Q: The target is a response regulator transcription factor from Salinicola.

Target sequence: MAELHLLIHGEGALSLESWRRYLVRRCQRVTLFHRVEQAVPAVEAGDVNALILLAGGDDFSNSLETLRRLRDRLELPILVIADVMSSGHAARFLDAGADDFLAADTDAREVLARVRCKCRRSNTPPGLVISAGGLMIDMTTMEVRWQGLTIHPSAKELLILKALASQPYRVFTKAQLEQILYGAGFCAKSNTIQVFIHALRKMTHRDAILTVRGVGYCLGPAPA

Starting minibinder: SEEAEEEAEEFEELAEKIQEALYKLISKAAKESPELYKELLEAFEAFAVFVHKKLEEMEKKAQ

Here is the predicted structure of the unmutated complex.
């Protein structure tokens, strides 16, 4: 079973931390975000499969607005979970762009099954091949090639490669790469990023990843 | 402030376009001219340092 990485946002009475803990027991990775502007970079930087919007309180207007802003900018599956306060709200959320609408008392196994179902039926970006700078990453099979030769990065090394290859001319700071690997608020005490970069260069080429001194790392331009 | 954040986002978007253009030129030069490749790579790195420093300055002024 492929691992799921979910983004979760919540408003109103539904406890965001309680839902994070509820879902993390049954899937591999759950990341919280608080502002819509944070969701777009997180989706582009990470291997995110779906977004869960916790719609709560007596006034769903803010949750509907949030959903519309998310849908305008993101194509991944978005599932809304809400207290069942009124039967008319499901249609409003679905018309606004939600892929599913679920009651807050829905079992976590059903929630995850619906997420997996929507991911199989959607045109999710991780299902595409990323090709840049001599790298090819098949997100369906997780096969990685460097200049046509298969390489075998670890899970964390692959996350770095995906980030760099998705935005090949962007220079990622150490902190940005750490956020991609470990989530917001993490503070590593070691030079873990430098170790991963070293390993990636050994399996590819020293020029496959550029170090920009004082700034960070980017994918090396395509070699001849 | 929101105005300073918007200015930083606009600057970052422009910087990305310039970085993309330089990156593509570097890729072409890799096959044709080692001297041009080196010069363009140095320019790309210098621009990235400038962008980083400028964004840090804009963030400090936003506070």
């Amino acid at each position: 079973m492929a691992e799921l990485h979910l983004l979760i946002h919540g408003e109103g009475a539904l406890s965001l931390e309680s839902w994070r803990r509820y879902l993390v027991r049954r899937c591999q990775r759950v990341t919280l975000f608080h502002r819509v502007e944070q969701a777009v970079p997180a989706v582009e930087a990470g291997d995110v499969n779906a977004l869960i919007l916790l719609a709560g309180g007596d006034d769903f207007s803010n949750s509907l607005e949030t959903l519309r802003r998310l849908r305008d900018r993101l194509e991944l599956p978005i599932l809304v979970i809400a207290d069942v306060m009124s039967s008319g709200h499901a249609a409003r959320f679905l018309d606004a762009g939600a892929d599913d609408f679920l009651a807050a008392d829905t079992d976590a196994r059903e929630v995850l099954a619906r997420v997996r179902c929507k991911c199989r039926r959607s045109n999710t970006p991780p299902g595409l091949v990323i090709s840049a700078g001599g790298l090819m990453i098949d997100m369906t099979t997780m096969e990685v090639r460097w200049q046509g030769l298969t390489i075998h990065p670890s899970a964390k090394e692959l996350l770095i490669l995906k980030a760099l290859a998705s935005q090949p001319y962007r220079v990622f700071t150490k902190a940005q790469l750490e956020q991609i690997l470990y989530g917001a608020g993490f503070c590593a005490k070691s030079n873990t990023i430098q170790v991963f970069i070293h390993a990636l260069r050994k399996m590819t080429h020293r020029d496959a990843i550029l170090t920009v001194r004082g700034v960070g790392y980017c994918l090396g331009p395509a070699p001849a | 402030s929101e105005e300073a954040e918007e200015e930083a986002e606009e600057f970052e978007e422009l910087a990305e376009k310039i970085q993309e253009a330089l990156y593509k030129l570097i890729s072409k030069a890799a096959k044709e001219s080692p001297e041009l490749y080196k010069e363009l790579l140095e320019a790309f790195e210098a621009f990235a340092v400038f962008v980083h420093k400028k964004l840090e300055e804009m963030e400090k002024k936003a506070q």

A: All structures and binding effects here are computed rather than measured, so however plausible, they remain predictions.

Q: What comes of F to R at position 44 with E to R at position 45?

A: The binder's F44 rests against target L210 and C218, while E45 grazes T211 and V212. This variant is predicted to bind far worse, with no reliable placement, so the starting design remains the incumbent. A charge probably suits that nonpolar patch poorly, though either edit could be responsible.

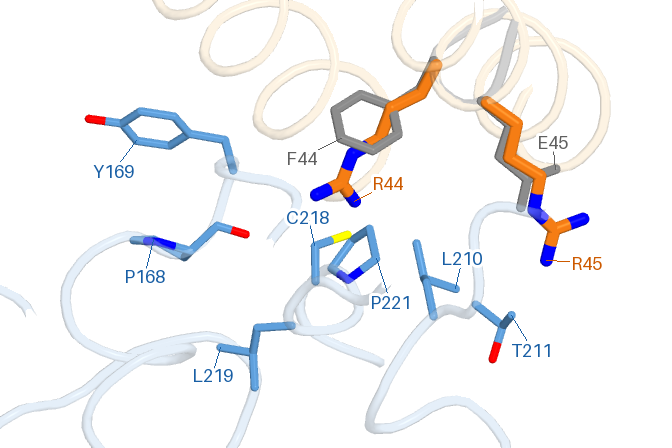
F to R at position 44 and E to R at position 45 on the earlier pose near target L210 and C218, with old side chains gray, new ones orange and target residues blue. These views use one predicted model apiece and draw its polar contacts as dashes; a bond that most other predictions lack is treated as absent in the text.

Q: And S to A at position 27 with A to R at position 30?

A: Both old residues brush target A222, and S27 also P221. The modelled interface improves, making this the incumbent. In a shifted pose, R30 hydrogen-bonds to the target's P221 backbone and lies against P223, although binder Q19 and L41 lose contacts. Arginine's reach may explain the gain, but the edits are not separated.

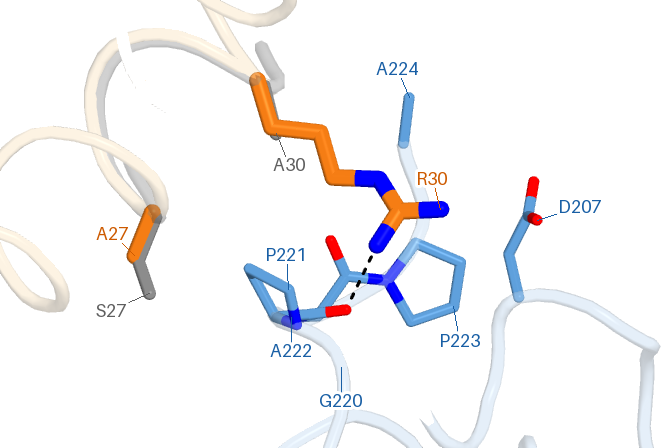
S to A at position 27 and A to R at position 30, near target P221, A222 and P223.

Q: What about E to S at position 16 with R to K at position 30?

A: E16 skims target Y169 and R170, while R30 holds P221 and P223. The pair comes out behind in the prediction. The binder shifts and S16 meets target Y169, but K30 finds no lasting partner. Lysine keeps the charge yet may not replace arginine's broad hydrogen-bonding group.

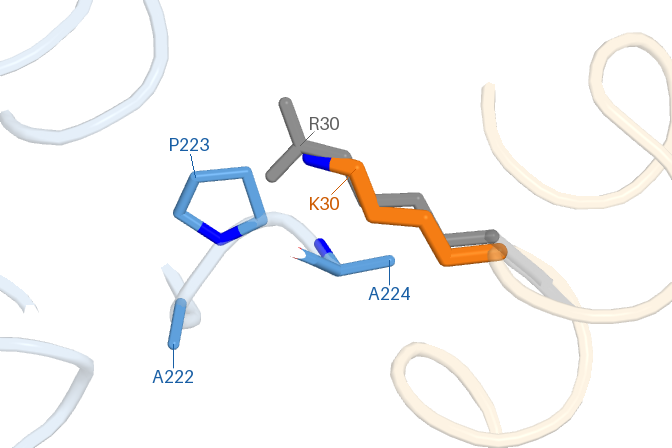
R to K at position 30, near target A222, P223 and A224.

Q: How does Y to L at position 23 fare with A to M at position 48?

A: Y23 nestles against target P168, Y169, G220 and P221 and hydrogen-bonds to the L219 and G220 backbone. A48 lightly meets target V171, V212 and V215. The variant is far inferior by the score and has no dependable pose. Leucine lacks tyrosine's hydroxyl and methionine may crowd the valines; either could matter.

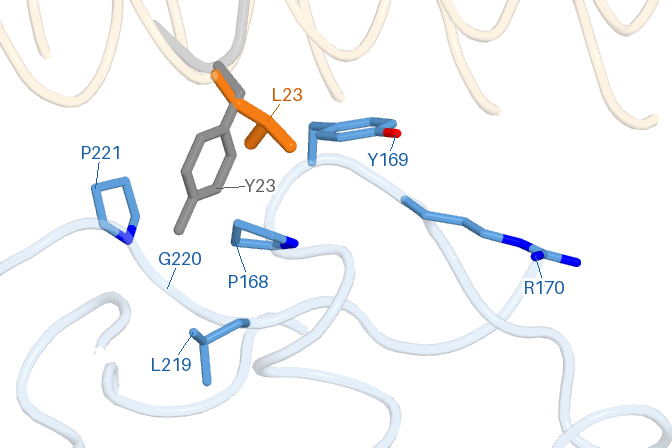
Y to L at position 23 on the earlier pose, near target Y169, L219 and G220.

Q: What follows from E to R at position 20 with L to A at position 25?

A: E20 leans on target Y169, and L25 has no stable contact. The modelled interaction gets stronger, and both edits are kept. R20 lies against Y169 and hydrogen-bonds to it, and binder E16 gains a bond there too. Fuller engagement of that tyrosine is a plausible cause, though A25 may contribute.

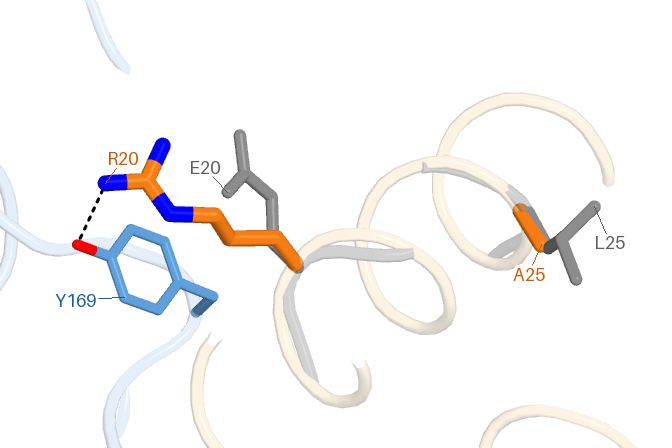
E to R at position 20 and L to A at position 25, with target Y169.

Q: And I to H at position 26 with A to V at position 48?

A: I26 sits against target P221, and A48 just reaches V171, V212 and V215. The modelled interface deteriorates. H26 still meets the proline and V48 presses on those valines, so added contact is no guarantee. Histidine may be too polar here, or valine too bulky.

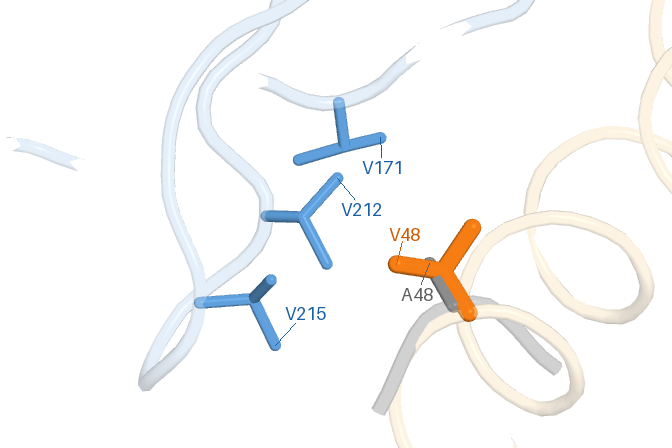
A to V at position 48, near target V171, V212 and V215.

Q: What about E to D at position 16 with K to W at position 31?

A: E16 touches and hydrogen-bonds to target Y169, while K31 has no regular partner. This variant comes out far behind in the prediction. The pose shifts, yet D16 keeps both interactions and W31 makes no lasting contact, leaving the drop unexplained.

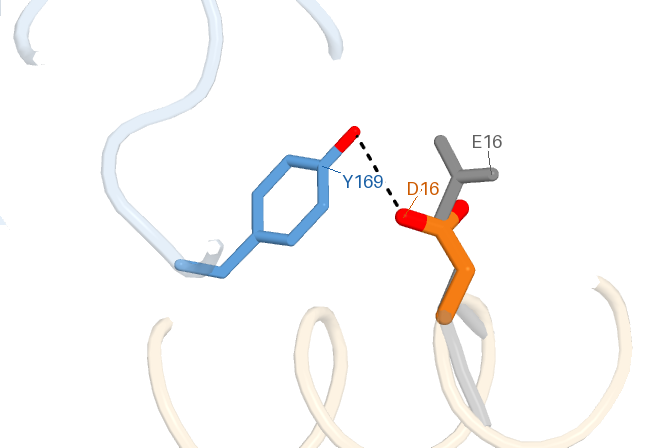
E to D at position 16, beside target Y169.

Q: What does R to F at position 30 do alone?

A: In the incumbent, R30 forms a salt bridge with target D207, bonds to the P221 and A222 backbone, and lies along A222 and P223. The variant is predicted to bind worse. F30 retains only contact with A222, suggesting that a nonpolar ring cannot replace those polar links.

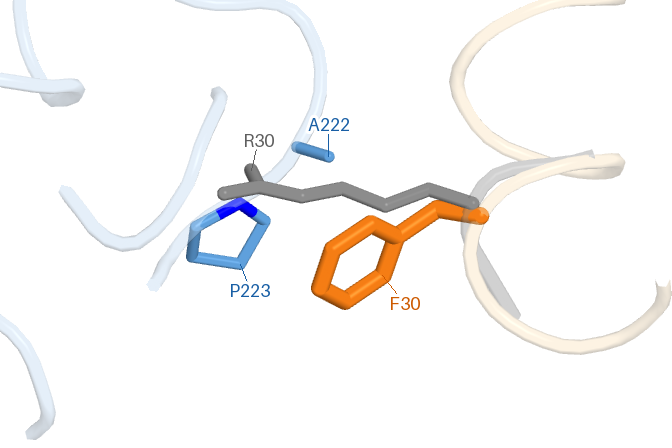
R to F at position 30, near target A222 and P223.

Q: And K to E at position 17?

A: K17, on the first helix, makes no sustained target contact. The variant is superior by the score and becomes the incumbent. E17 makes none either, so contacts offer no explanation; a more favorable charge balance is one possibility.

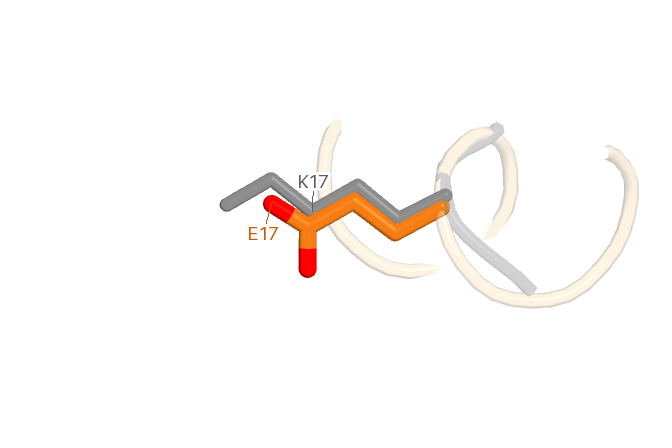
K to E at position 17, with no target residue close enough to draw.

Q: How about R to Y at position 30 with K to M at position 31?

A: R30 pairs with target D207 and grips the loop from P221 to P223, while K31 grazes A222. The modelled interaction gets much weaker. Y30 touches target A222 and P223, and M31 touches P223, but the salt bridge and the bond to P221 vanish. Losing arginine again seems costly, although methionine may share the blame.

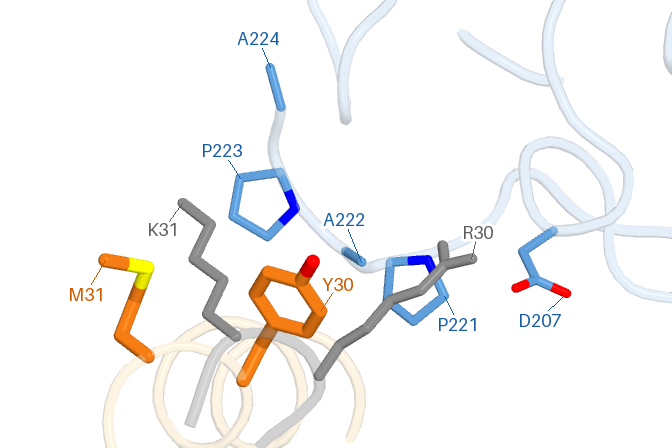
R to Y at position 30 and K to M at position 31, near target D207, A222 and P223.

Q: What happens with Y to T at position 23?

A: Y23 contacts target P168, Y169 and L219 and bonds to the L219 and G220 backbone. Threonine is inferior by the score. The binder adopts a different pose, with T23 against target P221. Its hydroxyl probably sits on too short a side chain to make tyrosine's bonds.

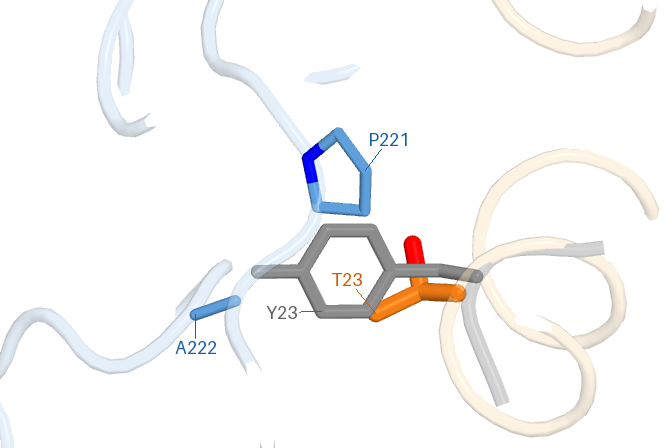
Y to T at position 23, near target P221 and A222.

Q: And Y to F at position 37?

A: Y37, on the second helix, rests on target P221. The modelled interface deteriorates. F37 keeps that contact, but binder R30 no longer packs against the proline. The missing hydroxyl may help organize this corner indirectly.

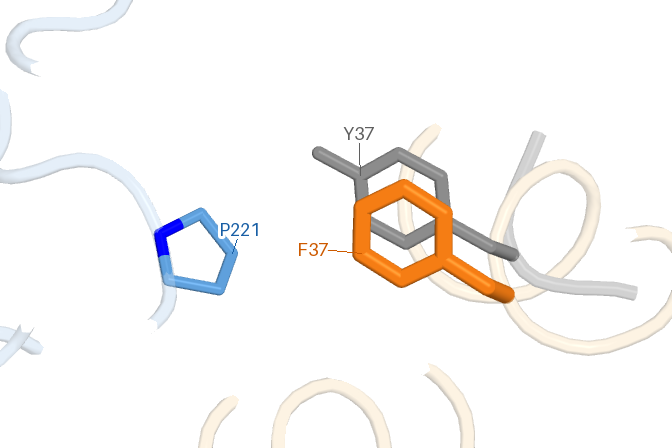
Y to F at position 37, beside target P221.

Q: What about E to L at position 16 with I to M at position 26?

A: E16 hydrogen-bonds to target Y169, and I26 touches P221. The pair comes out ahead in the prediction and is carried forward. L16 covers target Y169 and R170, M26 stays on P221, and binder Q19 regains its bond to the Y169 backbone. Nonpolar packing may outweigh the lost hydrogen bond, though neither edit is isolated.

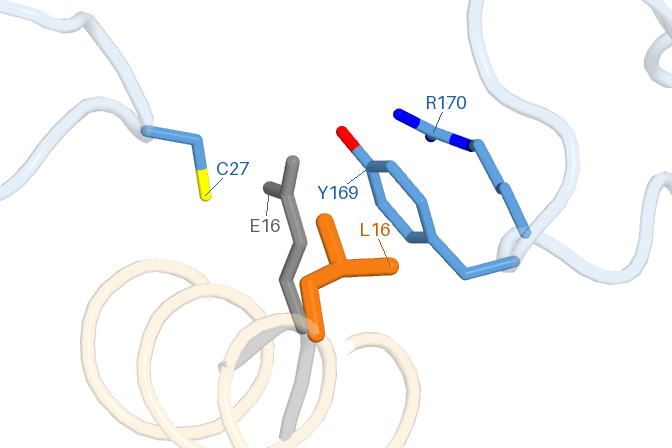
E to L at position 16, near target Y169 and R170.

Q: And L to I at position 22 with K to A at position 61?

A: Neither old residue consistently meets the target. The variant is about level by the score, so the incumbent stays. The replacements also lack target partners, which probably explains the tolerance.

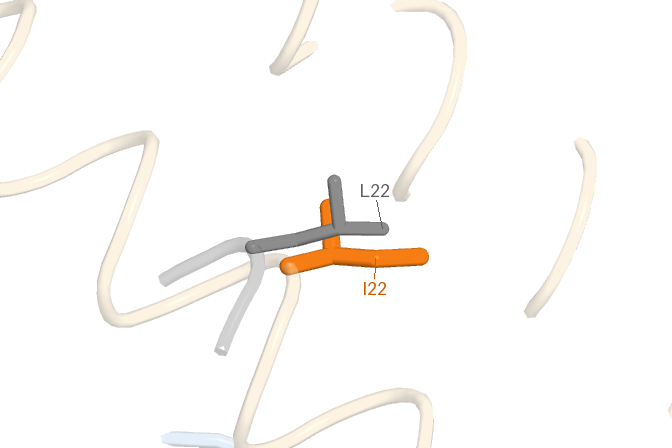
L to I at position 22, with no target residue close enough to draw.

Q: What comes of E to R at position 6 with K to R at position 53?

A: E6 and K53 have no steady hold on the target. The variant is predicted to bind far worse. Neither arginine engages it, but the pose shifts, and binder Q19 and R20 lose their bonds to target Y169. Those losses may explain the drop; how the edits cause them is unclear.

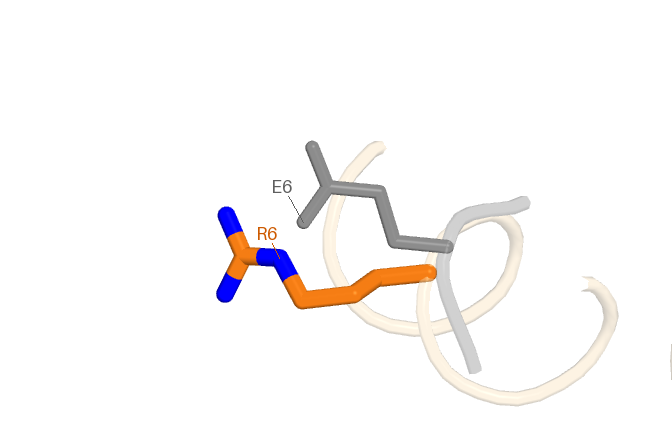
E to R at position 6, with no target residue close enough to draw.

Q: How does A to S at position 15 fare with E to K at position 45?

A: A15 has no persistent contact, and E45 lies against target V212. The modelled interaction is essentially unchanged, and neither edit is kept. S15 stays unengaged while K45 still meets V212, suggesting that this contact depends on the carbon chain more than the charge.

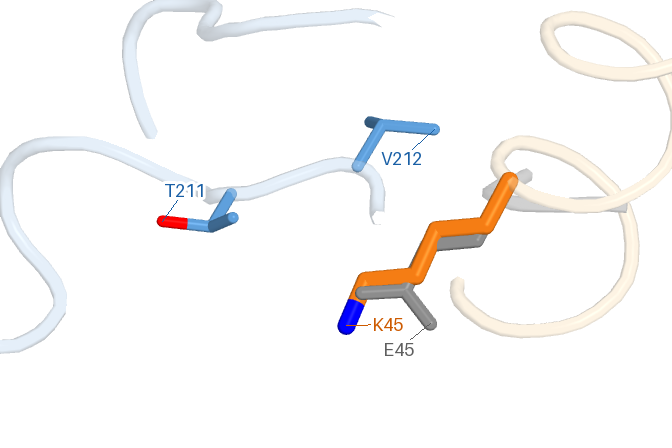
E to K at position 45, near target T211 and V212.

Q: Which design is best overall?

A: The incumbent carrying L16, E17, R20, A25, M26, A27 and R30 is predicted to bind far better than the start, with a confidently modelled interface.

Final sequence: SEEAEEEAEEFEELALEIQRALYKAMAKARKESPELYKELLEAFEAFAVFVHKKLEEMEKKAQ

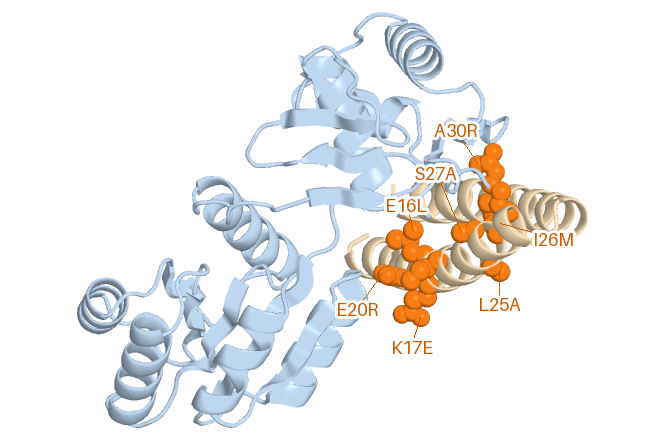
The final complex, with the target pale blue, the binder pale orange and side chains that differ from the start as orange spheres.

Q: What does this target want from a binder?

A: The predictions favor a first helix that engages two target loops. Around target Y169 and R170, that means a nonpolar L16, hydrogen bonds from Q19 and R20, and a salt bridge from E12. Toward the target's P221 loop, it means tyrosine at 23 to reach the backbone, a nonpolar side chain at 26, and arginine at 30 to combine backbone bonding with a salt bridge to D207.

On the second helix, they favor tyrosine at 37 against target P221. The best model also places an aromatic F44 against target Y169, V171 and C218, E45 on V212, and V49 and H52 on V215.

They argue against shortening binder Y23, replacing R30 with an aromatic ring, or removing the hydroxyl of Y37. Charge at 44, lysine at 30 and extra bulk at 48 also look unfavorable, though only from paired edits. Positions outside the interface deserve care too, since edits there can move predicted binding either way.